# Antibody mutations at a glutamate-centred site on a DprA/Smf protein

A glutamate at the end of a helix, contacted by both antibody chains, is the most distinctive residue of this site. It belongs to the target, a putative Rossmann fold nucleotide-binding protein, DprA/Smf, from Eubacteriales. All structures and binding effects here are computed and await experimental confirmation.

Target sequence: MRVIVCGGRDFQDKDFCFRKLDEIISPLKNIEIVSGNAKGADAFGEEYALKKGLKLSVFKADWKKYGRAAGPIRNREMYHYALEDHPMIIAFWDGVSKGTKNMIDVASKNGADIHIVKI

Starting antibody Fv: VH: QVQLVQSGAEVKKPGSSVKVSCKASGGIFSSLNASWVRQAPGQGLEYLGWILSYIGDTKYNEKFKGRVTITADKSTSTAYMELSSLRSEDTAVYYCARSYMYDGVGGITINYWGQGTMVTVSS VL: DVVMTQSPLSLPVTLGQPASISCRSSQSVVDIDGFNFLYWFQQRPGQSPRRLIYKASNRSSGVPDRFSGSGSGTDFTLKISRVEAEDVGVYYCMQGLQFPPTFGQGTKLEIK

Folding the sequences together gives this model.
């Protein structure tokens, strides 16, 4: 199972994040965390994987090679990777962020399991 | 490990309809996104359509447009395929398979197939 | 519809020897970002299809490393480095880029 942990870069409550990840992920088997290596929820997902001994795949944007397109290219690589083995999205969403809403909407159209954690 | 369990074999008369079920079990999935594919005896594989059960969106192979309807019940993680106006050439094993669509490219991936449901259309 | 053409359609192989199956598409199955929407399935006698390879070259979980996929654009190959008795069955390629997904005719692998 490939779990993308995402949210706004300004989300900073790590203890809350870890508590919610425990609730969602602890009953699951064969978990891999997939991270875009952004600040906030992405970074917390990476740290969670390391602490729990979970498999972790990190997709870094190459800003030098692709400039402004690097983020979208990395995100696309992440979705293509996760979609091939039981994708799950855990989104930490404030209810107003359009970027996070767009991620939720794209994940729905791709048929991934979605967990929205309101912040 | 994901398991897809389909409904049992059916024998149908020409002109009737068949509805095949596909239930996801053995995993954490509360909903089922499915493709439907069929295989006539001794023949290859033919794609019918898909459903994204979370939003209820569907897409059908134009060859079957008007005869195939794909639905889902999110509460039971079950997808359904109904084929109407049955003909003898619709005799096949009908498979459901776990599928995902990547909206940004329009592409589709298929993984994990059900056991298949034999549908026989005869007088 | 994208036509998928497999070669050979019948493949008798001696145990322990390599096997190779070709798949050609009538149109490119690579997207704008370079992902090949090309998949390989194995159907053992009396069983459902099982995915072996996704996106041309990636083995699905639990697939032995004797299976490998290669190719890009319109020309793709499935290789089995050392055929085992359990590899008997029909192999299908599929493209997933253009709706509807379409399958090759199948290649029947048999032990001679």
């Amino acid at each position: 199972m490939r779990v993308i942990v995402c949210g706004g870069r300004d989300f900073q409550d790590k203890d809350f994040c870890f508590r919610k990840l425990d609730e969602i992920i602890s009953p699951l088997k064969n978990i891999e965390i997939v991270s875009g290596n952004a600040k906030g929820a992405d970074a917390f997902g990476e740290e969670y994987a390391l602490k729990k001994g979970l498999k972790l795949s990190v997709f870094k944007a190459d800003w030098k090679k692709y400039g402004r397109a690097a983020g979208p290219i990395r995100n696309r690589e992440m979705y293509h990777y996760a979609l091939e083995d039981h994708p799950m999205i855990i989104a930490f969403w404030d209810g107003v962020s359009k970027g996070t809403k767009n991620m939720i909407d794209v994940a729905s159209k791709n048929g991934a399991d979605i967990h929205i954690v309101k912040i | 490990q994901v398991q897809l369990v389909q409904s049992g074999a059916e024998v149908k008369k020409p002109g009737s309809s068949v509805k095949v079920s596909c239930k996801a079990s053995g995993g954490i999935f509360s909903s089922l996104n499915a493709s439907w594919v069929r295989q006539a005896p001794g023949q290859g594989l033919e794609y019918l359509g898909w459903i994204l059960s979370y939003i209820g969106d569907t897409k059908y192979n134009e060859k079957f447009k008007g005869r195939v309807t794909i639905t889902a019940d999110k509460s039971t993680s079950t997808a359904y395929m109904e084929l109407s106006s049955l003909r003898s050439e619709d005799t096949a094993v009908y498979y459901c398979a776990r599928s995902y669509m990547y909206d940004g490219v329009g592409g589709i991936t298929i993984n994990y197939w059900g056991q298949g449901t034999m549908v026989t259309v005869s007088s | 519809d994208v036509v998928m053409t497999q070669s050979p359609l019948s493949l008798p192989v001696t145990l322990g020897q390599p096997a190779s199956i070709s798949c050609r598409s009538s149109q490119s199955v690579v997207d704008i970002d370079g992902f090949n929407f090309l998949y390989w399935f194995q159907q053992r006698p009396g069983q459902s299809p099982r995915r072996l390879i996704y996106k041309a070259s990636n083995r699905s979980s639990g697939v032995p490393d004797r299976f490998s996929g290669s190719g890009s654009g319109t020309d793709f190959t499935l290789k089995i480095s050392r055929v085992e008795a359990e590899d008997v069955g029909v192999y299908y390629c599929m493209q997933g880029l253009q709706f509807p997904p379409t399958f090759g005719q199948g290649t029947k692998l048999e032990i001679k």

Antibody residues carry the prefix VH or VL, and unprefixed residues belong to the target. Numbering is sequential along each chain.

## Mutant 1

VH Met101→Gln + VH Tyr112→Asn leaves predicted binding essentially unchanged. In CDR-H3, VH Gln101 loses the methionine's backbone hydrogen bond with Asn110, and VH Asn112 only grazes His86, where the tyrosine packs. A new hydrogen bond from VH Asn111 to the Glu84 backbone may compensate. The starting design remains the running best.

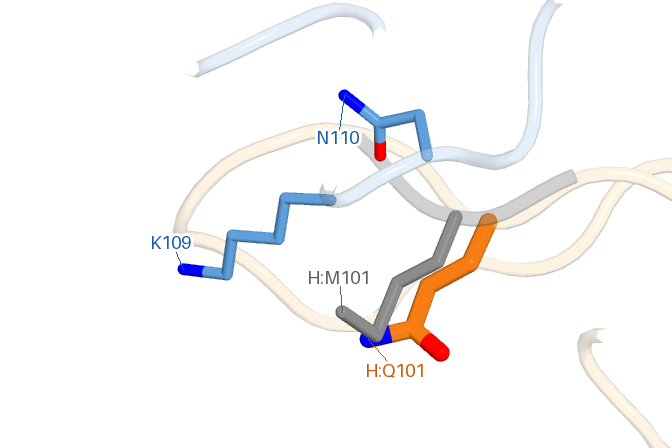
VH Met101→Gln near Lys109 and Asn110, with the old side chain gray, the new one orange and target residues blue. Each close-up shows one of several predicted models, with close polar atoms joined by dashes; the discussion ignores those that don't recur across predictions.

## Mutant 2

VH Ile28→Asn + VH Tyr102→Arg scores below the running best. Originally, VH Ile28 in CDR-H1 rests against Leu28, while VH Tyr102 in CDR-H3 lies along the helical Arg76, Tyr79, His80 and Leu83. The mutant cannot be placed reliably. Lost nonpolar packing and a positive charge near Arg76 are plausible costs.

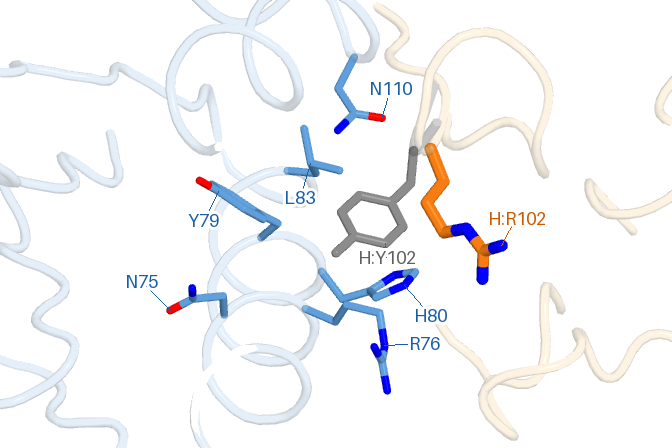
VH Tyr102→Arg with Arg76, Tyr79, His80 and Leu83.

## Mutant 3

With VH Ser31→Asn + VH Thr109→His, the modelled interaction gets weaker. VH Ser31 in CDR-H1 only brushes Asp113, whereas VH Thr109 in CDR-H3 packs against Glu84 and hydrogen-bonds to it. A bulkier histidine may fit poorly there, but the mutant's geometry is uncertain.

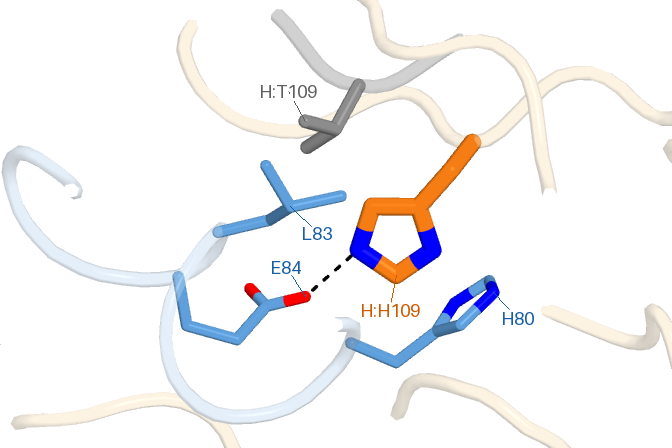
VH Thr109→His with His80, Leu83 and Glu84.

## Mutant 4

VH Ser30→Met + VH Met101→Phe + VH Gly104→Asp ranks better and becomes the running best. In CDR-H3, VH Asp104 makes a salt bridge with Arg76 and a hydrogen bond to His80, where glycine has no lasting contact. VH Phe101 keeps the backbone bond with Asn110 and adds packing against it. Neither residue at VH position 30 engages the target steadily.

Elsewhere, VH Tyr102 gains a hydrogen bond to the His80 backbone, while VL Lys55 loses its bond to that backbone and its Glu84 salt bridge. The CDR-H3 mutations probably explain the improvement, although neither is tested alone.

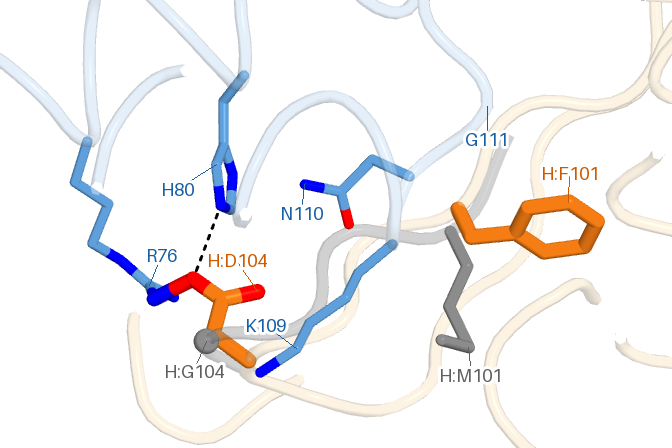
VH Met101→Phe + VH Gly104→Asp with Arg76, His80 and Asn110.

## Mutant 5

Predicted binding is reduced by VH Tyr54→Lys + VH Tyr100→Asn + VH Thr109→Glu. In the running best, VH Tyr54 in CDR-H2 meets Ser108, and VH Tyr100 in CDR-H3 spans Leu83, His86, Pro87 and Gly111. No dependable structure emerges for the mutant. Asparagine probably covers less of that surface, and VH Glu109 would replace a hydrogen-bond partner of Glu84 with a like charge.

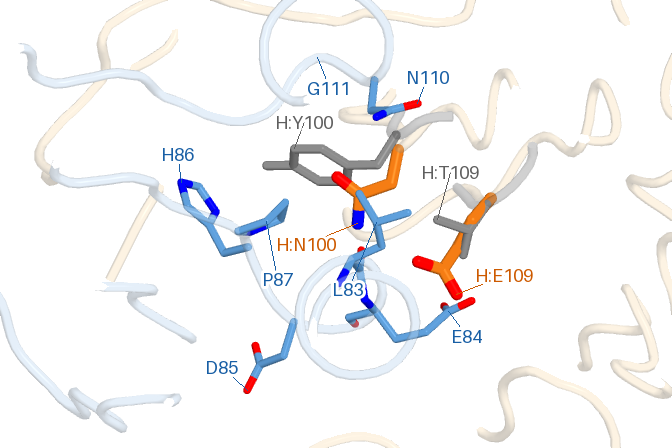
VH Tyr100→Asn + VH Thr109→Glu, superimposed on the earlier pose, with Leu83, Glu84, His86 and Pro87.

## Mutant 6

VH Leu52→Gly + VH Tyr54→Phe + VH Tyr112→Arg ranks about level with the running best and is not retained. In CDR-H2, glycine removes the leucine's faint contacts with Lys109 and Gly111, and phenylalanine sits more loosely against Ser108. VH Arg112 loses the tyrosine's Asp85 hydrogen bond and His86 packing. These contacts appear dispensable in this background.

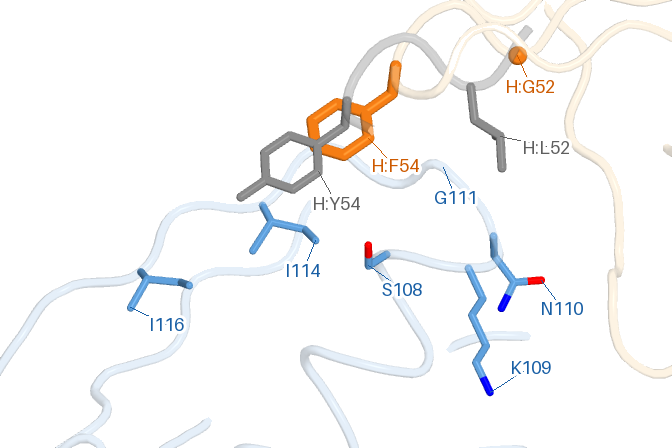
VH Leu52→Gly + VH Tyr54→Phe with Ser108, Lys109 and Gly111.

## Mutant 7

VH Met30→Ser + VH Leu52→Asn is superior by the score, and both mutations carry forward. VH Asn52 replaces glancing leucine contacts with hydrogen bonds to the backbones of Ser108 and Lys109. These lie near a helix end, where exposed carbonyls could suit an amide donor. The restored VH Ser30 just reaches Asp113, and VH Ile28 loses its Leu28 packing. The new bonds are the likelier cause, though the pair is not separated.

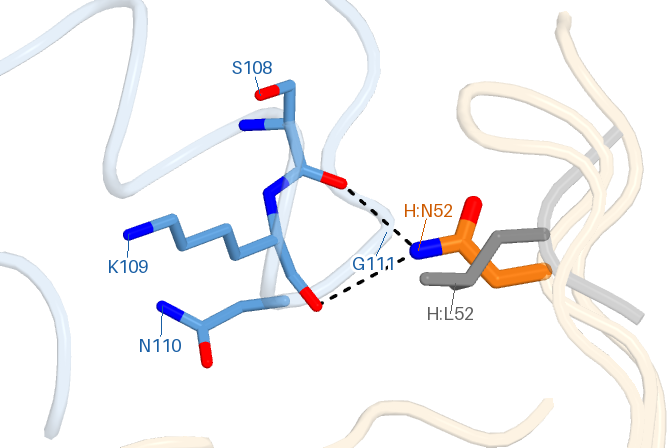
VH Leu52→Asn with Ser108, Lys109, Asn110 and Gly111.

## Mutant 8

VH Ile28→Leu + VH Asn52→Phe + VL Tyr39→Glu scores far below the running best. Beforehand, VH Ile28 contacts Pro27, and VL Tyr39 in CDR-L1 hydrogen-bonds to Glu84. The mutant's binding mode is unresolved. However, a phenyl ring cannot reproduce the hydrogen bonds of VH Asn52, and the added glutamate may repel Glu84.

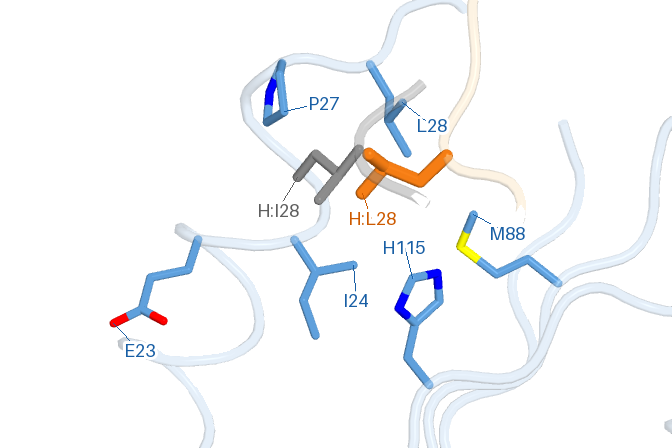
VH Ile28→Leu with Ile24, Pro27 and Leu28.

## Mutant 9

The modelled interaction gets weaker with VH Asp104→Thr + VL Tyr39→Phe. Neither new residue holds a target contact. Threonine gives up the Arg76 salt bridge and His80 hydrogen bond, and phenylalanine lacks the hydroxyl that bonds to Glu84. Some His86 packing also disappears, as does the bond from VH Tyr102 to the His80 backbone. Together, these losses seem to outweigh a new bond from VH Ser30 to the Ile114 backbone.

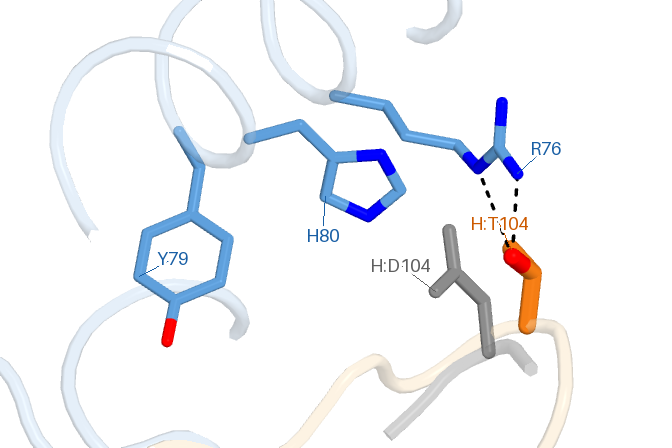
VH Asp104→Thr with Arg76, Tyr79 and His80.

## Mutant 10

VH Arg98→Trp + VH Thr109→Glu ranks far worse. VH Arg98 in CDR-H3 has only marginal contact with His86 and Asp113, while VH Thr109 bonds to Glu84. With no trustworthy model of the mutant, both tryptophan crowding and charge repulsion remain possible. Mutants 3 and 5 also replace this threonine and fall behind, suggesting that its small hydroxyl-bearing side chain suits Glu84.

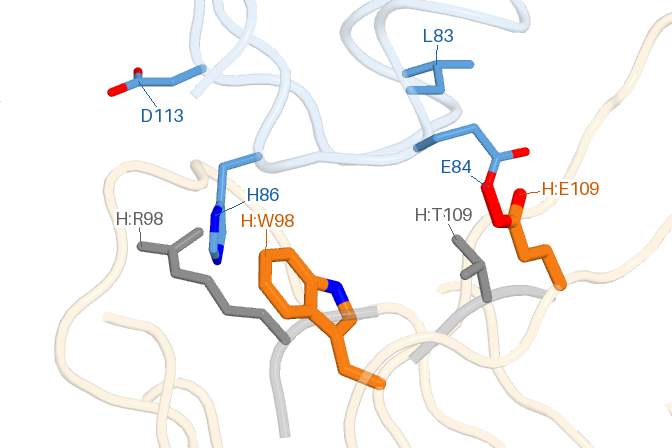
VH Arg98→Trp + VH Thr109→Glu with Glu84, His86 and Asp113.

## Mutant 11

Predicted binding is about unchanged by VH Ile55→Gln + VL Tyr54→Lys, so the running best stands. In the framework, VL Lys54 exchanges packing against Glu84 for a salt bridge. In CDR-H2, VH Gln55 rests on Lys109 instead of Ser108. The antibody shifts, and VH Asn33 trades its Gly111 contacts for a bond to the Lys109 backbone. Gains and losses may cancel.

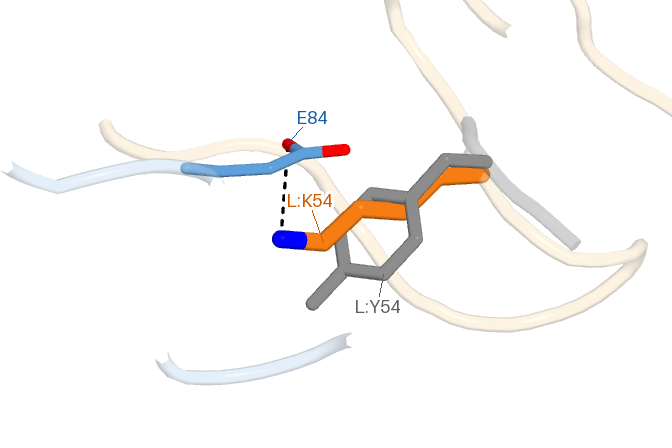
VL Tyr54→Lys beside Glu84, with the earlier antibody superimposed on the new pose.

## Mutant 12

With VH Tyr54→Lys + VL Asp33→Phe, predicted binding is improved, giving a new running best. In CDR-L1, VL Phe33 replaces an Arg76 salt bridge with packing against Arg76 and His80, whose flat groups can suit an aromatic ring. VH Lys54 only skims Ser108, Ala112 and Ile114, losing the tyrosine's firmer packing.

VH Arg98 gains a hydrogen bond to His86, while VH Phe101 loses its Asn110 backbone bond and VH Asp104 its Arg76 salt bridge. The new ring may drive the gain, but a contribution from lysine cannot be excluded.

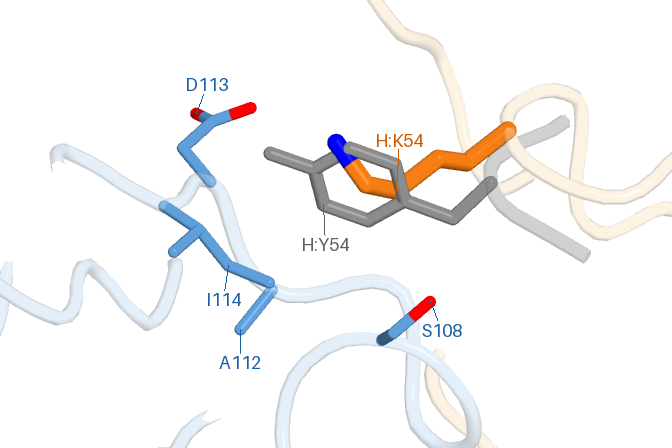
VH Tyr54→Lys with Ser108, Ala112 and Ile114.

## Mutant 13

VH Tyr102→Trp + VH Asn111→Leu + VL Tyr39→Val is far inferior by the score. All three original residues hydrogen-bond to Glu84, the asparagine to its backbone, and no replacement does. Tryptophan stays against His80 but loses Leu83, leucine merely packs against Glu84, and valine has no stable contact. The pose shifts, restoring the VH Asp104 salt bridge but breaking CDR-H1 bonds to Gly111 and Asp113. Depriving Glu84 of polar partners probably contributes to the decline.

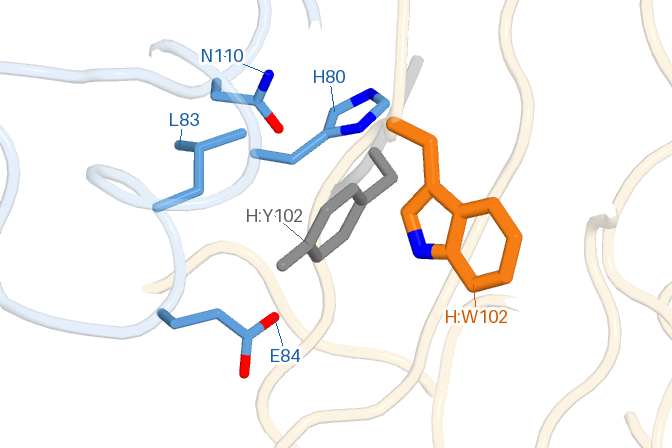
VH Tyr102→Trp with His80, Leu83 and Glu84.

## Mutant 14

VH Ile28→Val + VH Lys54→Asp + VH Phe101→Trp scores below the running best. Valine packs more closely against Leu28, aspartate loses the lysine's light contacts, and tryptophan grazes Leu83 and Asn110 as phenylalanine does. These small differences do not clearly explain the result.

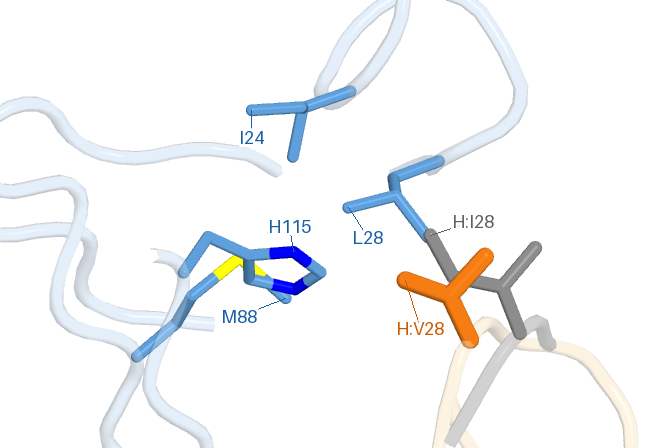
VH Ile28→Val with Ile24, Leu28, Met88 and His115.

## The final design and what the target favors

Mutant 12 is the overall best and ranks far better than the start, with a moderately confident predicted interface. It carries VH Leu52→Asn + VH Tyr54→Lys + VH Met101→Phe + VH Gly104→Asp + VL Asp33→Phe.

Final sequence: VH: QVQLVQSGAEVKKPGSSVKVSCKASGGIFSSLNASWVRQAPGQGLEYLGWINSKIGDTKYNEKFKGRVTITADKSTSTAYMELSSLRSEDTAVYYCARSYFYDDVGGITINYWGQGTMVTVSS VL: DVVMTQSPLSLPVTLGQPASISCRSSQSVVDIFGFNFLYWFQQRPGQSPRRLIYKASNRSSGVPDRFSGSGSGTDFTLKISRVEAEDVGVYYCMQGLQFPPTFGQGTKLEIK

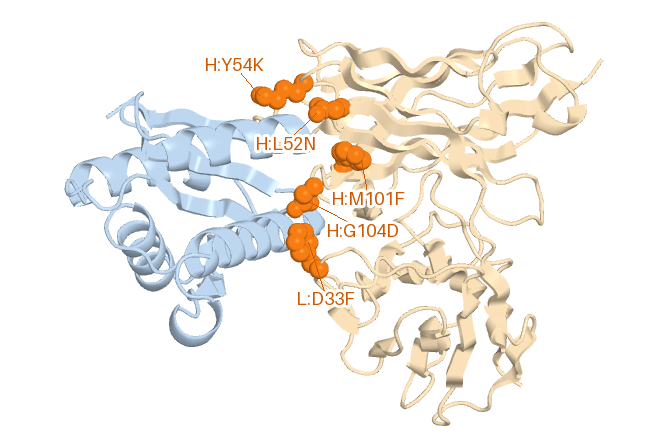
The final complex, with the target pale blue, the antibody pale orange and side chains that differ from the start as orange spheres.

Because mutations come in groups, preferences at single positions are inferences. The predictions favor surrounding Glu84 with polar partners: hydroxyls from VH Tyr102, VH Thr109 and VL Tyr39, an amide from VH Asn111, and positive charge from VL Arg51. They also favor an amide at VH position 52 for the Ser108 and Lys109 backbones, and aspartate at VH position 104 for hydrogen bonds to Tyr79 and His80.

Aromatic rings supply much of the modelled packing: VH Tyr100 over Leu83, His86 and Pro87, VH Tyr102 against His80 and Leu83, and VL Phe33 against Arg76 and His80. An added salt bridge does not guarantee a better rank. The predictions disfavor acidic side chains beside Glu84, loss of its hydrogen-bond donors, and nonaromatic replacements for VH Tyr100 or VH Tyr102.